# Designing a minibinder for archaeal SUI1

The target is the protein translation factor SUI1 homolog from Archaea.

Target sequence: MAEICPTCSLPKSLCVCQTIEYEQQRVKIKLESKKWNKIMTIIEGLDKSSIDIEEAASVLKTKCACGGAVKNGLIMLQGDQREKVRKILAELGIPPENLEVI

Starting binder sequence: SPEDAELAKKIAREAIDAVEADPKNVKAIVKEYLEKAKAEAGPGMKYMEDLIELLRDNIKDIEEFPDTDPEIQASWVASLLQNFIAYVEANN

A model of the two together, with the target as the first chain:
């Protein structure tokens, strides 16, 4: 549809609005282990950006082929999805230095 | 006890088979097996109590992740029940 960013009026190929937001924000990707060896991947830090966290969660669920939801500003994914999440978030424009896998 | 462990594993195996056979009805199936476990549990059956807790947790997961593909939901439920069986076998 539109190739122009509505915020900065630059073409999306030159737009840094999302990139600048991601560079200022530390995104943490961690595991939560529960009873019965239940493993969840928790993604923190996206809720304070211009990114649509629900859309990001939808992309992650699709590409990881797992269940997930947004809860309390966090993305929760079923299973250990850390490697896939790091790759997908980098593809969405988050610099690797702003991604912390804990 | 051996009876507790074997009953819990039997019900867990049956639940695994049921959810894998009919993923579209995973929530209803888990509820069915929760009621079966509650009906068959006796006093002091610790593995049965653990199974009941797991089945309740499975229902909560399904409700927290309602947009998940039914086959993915069924696989998730089955994997946790398989982990439970392994837990019982390791402690018995």

All structures and binding effects here are computed predictions, so experiments might show something different.

## The helices around target Trp36

What does D50S/D67S/N83L/F84V do to the starting design? It is predicted to diminish binding sharply. The mutant has no reliable placement, so only the old contacts offer clues. Binder Asp50 forms a salt bridge with target Lys35, while binder Asn83 hydrogen-bonds to the backbone of target Trp36 and binder Phe84 rests against that residue. Losing a charge, a polar amide and a ring together probably undermines this patch.

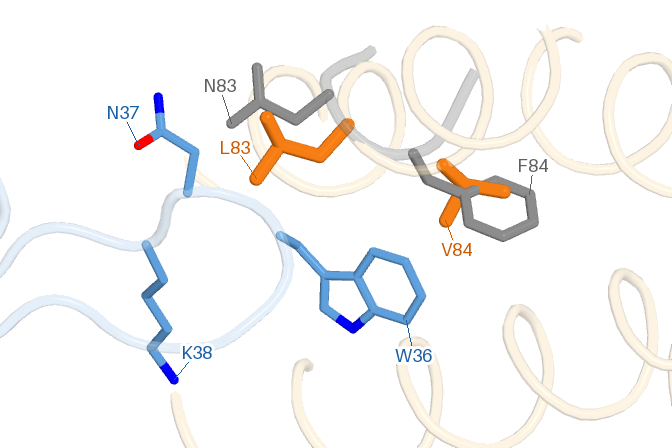
N83L/F84V overlaid on the starting pose, with old side chains gray, new ones orange, and target Trp36, Asn37 and Lys38 blue. In every panel, a dashed line is a polar contact in that particular model; only those that persist from model to model count as bonds in the text.

How does the starting design respond to N58L/F84Y? This mutant ranks higher and becomes the current lead, on which further mutations are built. Binder Tyr84 lies against target Trp36 as phenylalanine did, position 58 has no lasting target contact, and binder Asp57 loses its salt bridge to target Lys38. These contacts do not explain the gain.

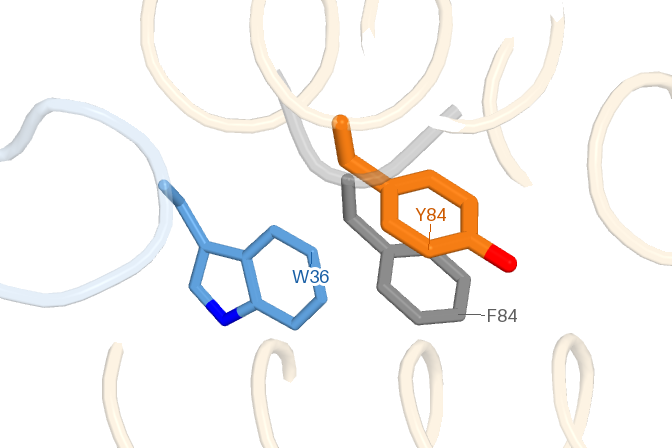
F84Y beside target Trp36.

## The target's strands and neighboring loops

What happens with E32K/D61T/F65Y? Predicted binding falls steeply. Binder Thr61 replaces a salt bridge to target Lys38 with a hydrogen bond and packing, and binder Tyr65 keeps target Met40, Gly68 and Ala69 but loses Gln78. Binder residue 32, in helix 2, has no steady partner on the target. Polar contacts even form elsewhere, leaving no obvious cause at the interface.

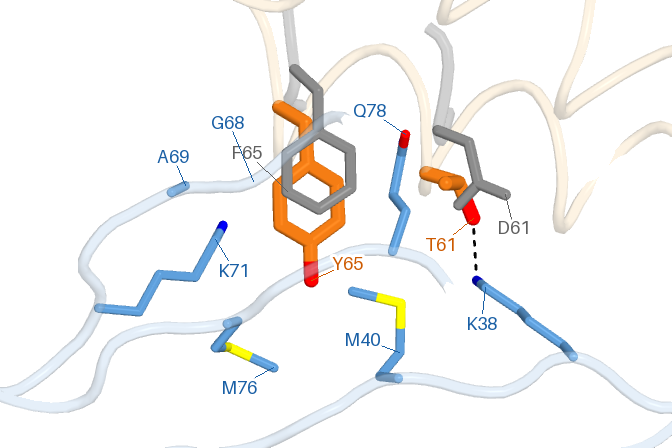
D61T/F65Y with target Lys38, Met40, Gly68, Ala69 and Gln78.

Where does D50I/W76S/N83G/Y84R rank? Far lower than the current lead, and no dependable binding mode emerges. In the lead, binder Trp76 spans target Lys38, Met40 and Gln78, a surface much too broad for serine to cover. The other three mutations all alter partners of target Trp36, so the damage may be shared.

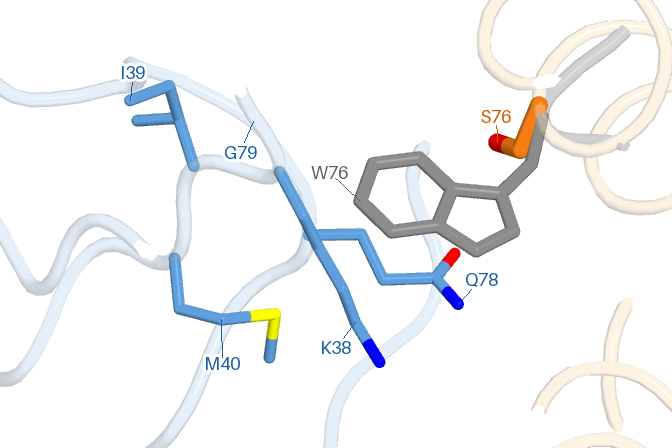
W76S overlaid on the lead's pose, near target Lys38, Met40 and Gln78.

And D50S/E53Y/L80F? The combination is predicted to diminish binding greatly, leaving the binder's position uncertain. It removes both acids that pair with target Lys35 and puts a bulkier ring where binder Leu80 meets target Lys38. Lost charge pairing, crowding or both could be responsible.

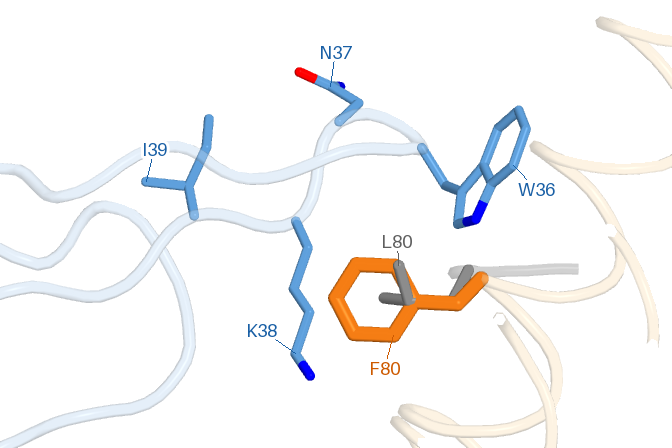
L80F beside target Trp36, Asn37, Lys38 and Ile39.

What follows from F65L/L80P/Y84A/Y87Q? The mutant ranks much lower and cannot be docked with confidence. Three aromatic side chains disappear, one from beside target Met40 and two from around target Trp36. Proline, which lacks a backbone amide hydrogen, may also disrupt the binder's helix 4.

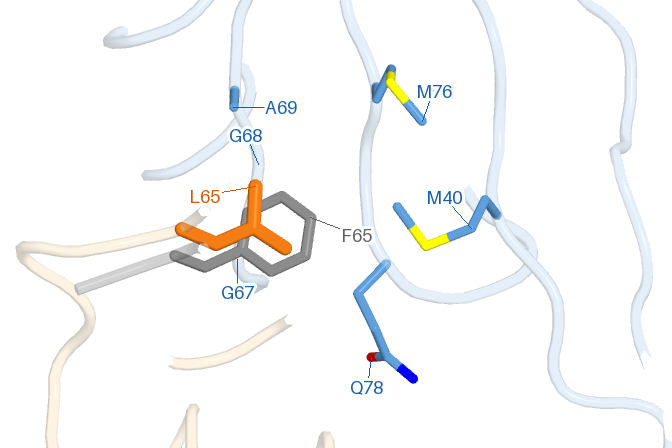
F65L with target Met40, Gly68, Ala69 and Gln78.

How does L54Y/E64A/F65W/I72H fare? Modelled binding drops a long way, and the binder shifts on the target. Binder Ala64 cannot keep the salt bridge to target Lys71, and binder His72 touches target Ala65 but no longer Cys66. Although the larger binder Trp65 reaches target Gly67, binder Trp76 leaves target Lys38 and Met40 for Cys66. The new contacts apparently fail to make up for the old ones.

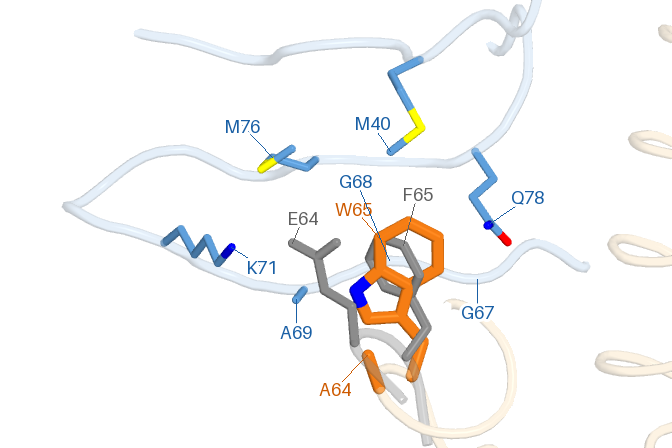
E64A/F65W with target Met40, Gly67, Lys71 and Gln78.

## The binder's loop and its flanking helices

What is the effect of V26A/D61T/P66K? It is predicted to boost binding, and all three mutations join the current lead. Binder Thr61 again trades a salt bridge for hydrogen bonding and packing with target Lys38, whose charge binder Asp57 now pairs with. Binder Phe65 adds target Gly67 and Met76, while binder Ile72 loses target Ala65.

Threonine's hydroxyl and methyl groups plausibly suit lysine's charged tip and nonpolar stem. Still, binder Ala26 and Lys66 may contribute without steady target contact, and D61T also appears in the much lower-ranked E32K/D61T/F65Y.

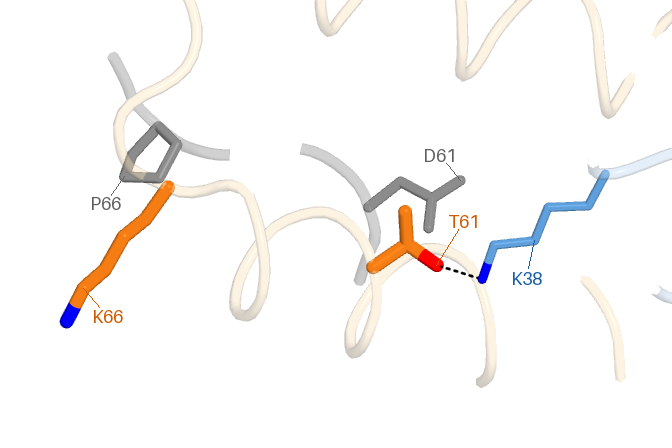
D61T/P66K with target Lys38.

What does F65Y/Q73M bring? The ranking stays about level, and the current lead is kept. Binder Tyr65 holds on to target Gly67, Gly68, Ala69 and Met76 but gives up Met40 and Gln78. Binder Met73 lacks the hydrogen bond that glutamine makes to target Gln78 in the lead. Those contacts seem dispensable in this setting.

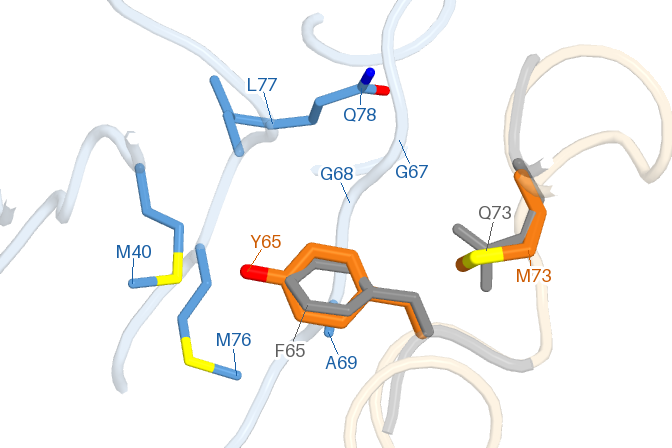
F65Y/Q73M with target Met40, Gly68, Met76 and Gln78.

What about the same pair within P2N/E3K/F65Y/Q73M? This mutant ranks higher, and all four mutations carry forward. Binder Tyr65 and Met73 behave just as before, so the difference points to P2N/E3K in helix 1. Neither residue steadily touches the target. An effect on the start of the helix or on overall charge is possible, but the contacts cannot tell us.

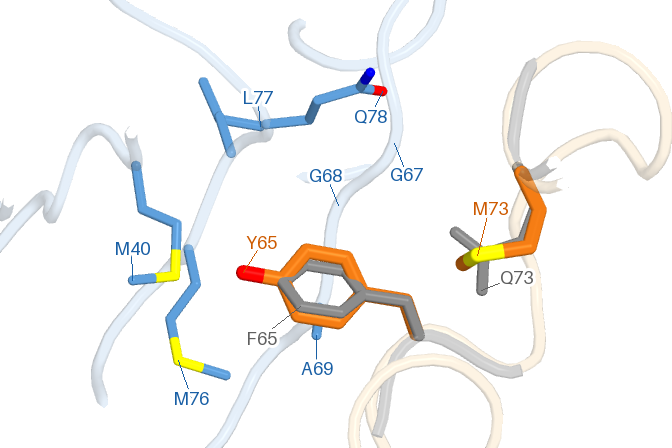
F65Y/Q73M near target Gly67, Gly68, Ala69 and Met76.

How does Y65F/M73Q/W76R compare with this new lead? It ranks far lower. The first two mutations restore earlier residues, along with their contacts to target Met40 and Gln78. Binder Arg76 hydrogen-bonds to the backbone of target Ile39 and still meets Gln78, but no longer covers Lys38 or Met40. Since exchanging the pair at 65 and 73 makes little difference earlier, W76R is the likely cause: it replaces a broad ring with a positive charge near a target lysine.

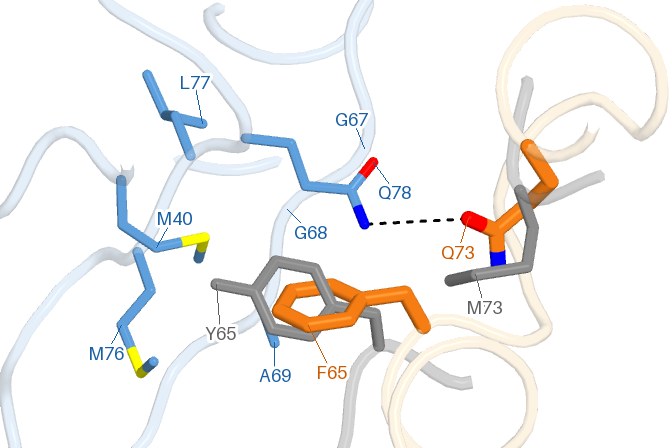
Y65F/M73Q with target Met40, Gly68, Met76 and Gln78.

What comes of D50E/L54I/Y65T/L80I? A large loss of predicted binding, with no trustworthy pose. Three of the mutations look conservative, yet they alter reach or branching against target Lys35, Trp36 and Lys38. The fourth takes away the ring lying over target Gly67 and Gly68. Shape may matter here as much as chemical class.

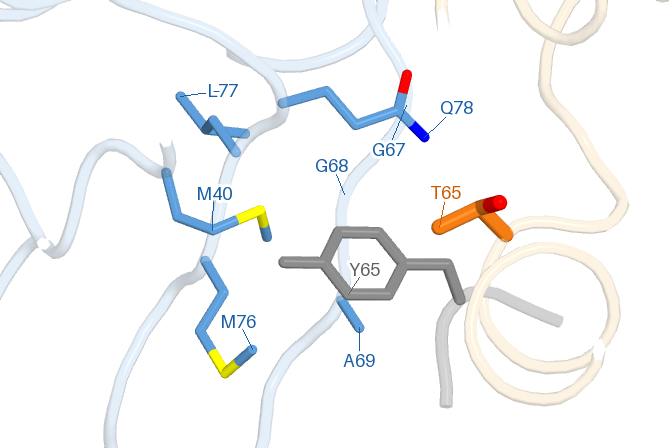
Y65T beside target Gly67, Gly68, Ala69 and Met76.

Where does T61D/W76R/Q82D/Y84F land? Far below the current lead. Binder Asp61 regains its salt bridge to target Lys38, and binder Asp67 gains one to target Lys61. However, binder Arg76 touches only target Gln78, and binder Thr68 loses its hydrogen bond to the backbone of target Gly68. A second steep drop with W76R supports a role for tryptophan, although this mutant also reverses parts of two earlier gains.

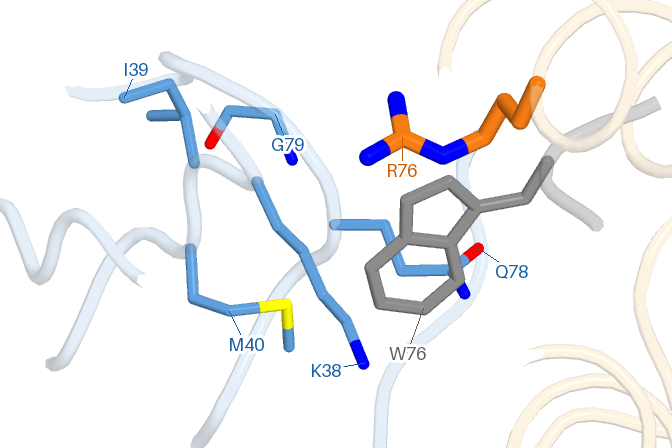
W76R with target Lys38, Met40 and Gln78.

## The stretch from target Cys66 to Lys71

What does E64K/I72N do? It is predicted to diminish binding severely, and the complex has no settled arrangement. In the lead, binder Glu64 pairs with target Lys71, so a lysine could turn attraction into repulsion. Asparagine also puts a polar group where binder Ile72 makes nonpolar contact with target Cys66.

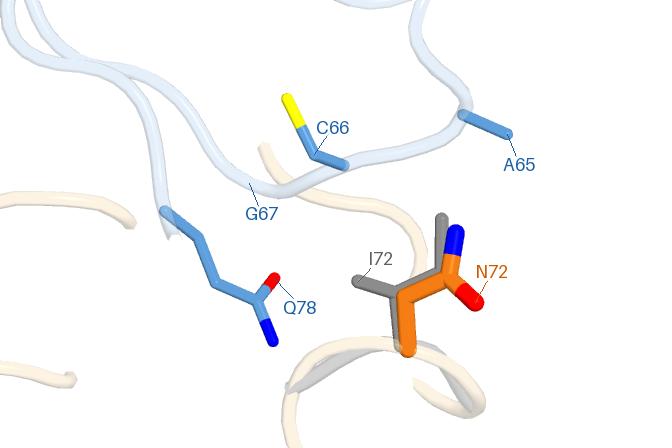
I72N overlaid on the lead's pose, near target Ala65, Cys66 and Gly67.

How does L54I/E64V turn out? Its rank is much lower and its placement unreliable. Valine cannot form the salt bridge to target Lys71, and isoleucine reshapes a contact with target Trp36. Both new side chains branch close to the backbone, which may also destabilize the binder's helix 3.

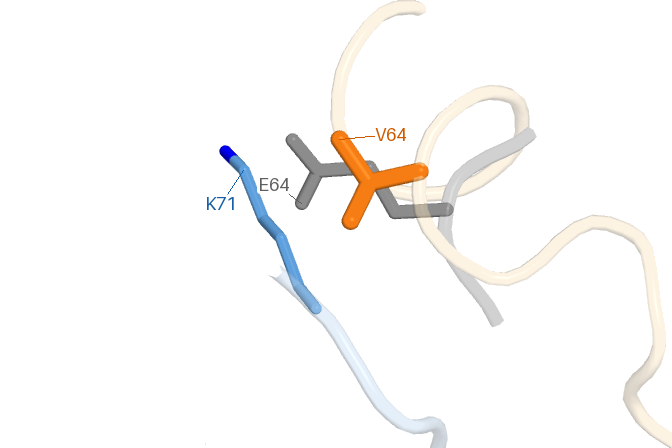
E64V beside target Lys71.

What happens with T68L/I72Y? Expected binding diminishes greatly, with no convincing pose. Binder Thr68 sits against target Gly67 and hydrogen-bonds to the backbone of target Gly68, and leucine has no hydroxyl to offer there. Tyrosine may be too large for the place binder Ile72 fills beside target Cys66. The two effects cannot be separated.

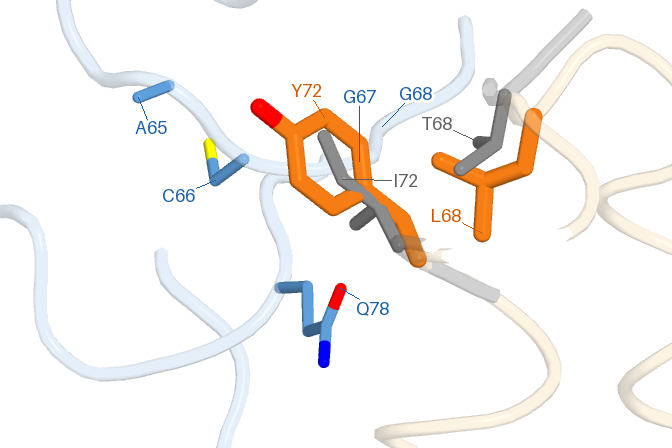
T68L/I72Y with target Ala65, Cys66, Gly67 and Gly68.

## The interface as a whole

The best design overall carries P2N/E3K/V26A/N58L/D61T/F65Y/P66K/Q73M/F84Y. It ranks far higher than the starting design, and its interface is predicted with confidence.

Final binder sequence: SNKDAELAKKIAREAIDAVEADPKNAKAIVKEYLEKAKAEAGPGMKYMEDLIELLRDLIKTIEEYKDTDPEIMASWVASLLQNYIAYVEANN

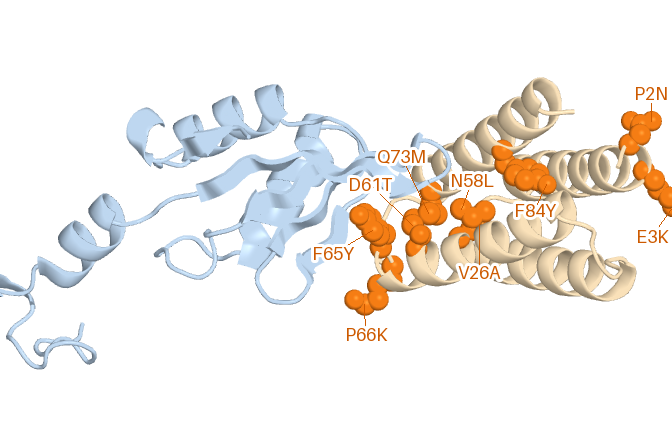
The final complex, with the target pale blue, the binder pale orange and side chains that differ from the start as orange spheres.

The predictions favor a binder that surrounds target Trp36 with nonpolar and aromatic side chains at 54, 84 and 87, plus an asparagine at 83 to bond with its backbone. In the middle, they favor binder Trp76 across target Lys38, Met40 and Gln78, with binder Leu80 alongside. Phenylalanine or tyrosine at binder position 65 suits the surface at target Gly67 to Ala69, supported by the binder's small, polar Thr68 and aliphatic Ile72.

The target's lysines are best met by acids: binder Asp50 and Glu53 for Lys35, binder Asp57 with help from Thr61 for Lys38, and binder Glu64 for Lys71. Because the mutations come in groups, these preferences are inferences, and every gain includes mutations without steady target contact. The predictions weigh against stripping away the aromatic rings, removing the acids facing target Lys35 or Lys71, enlarging binder residues 68 and 72 together, and placing proline at 80 or arginine at 76.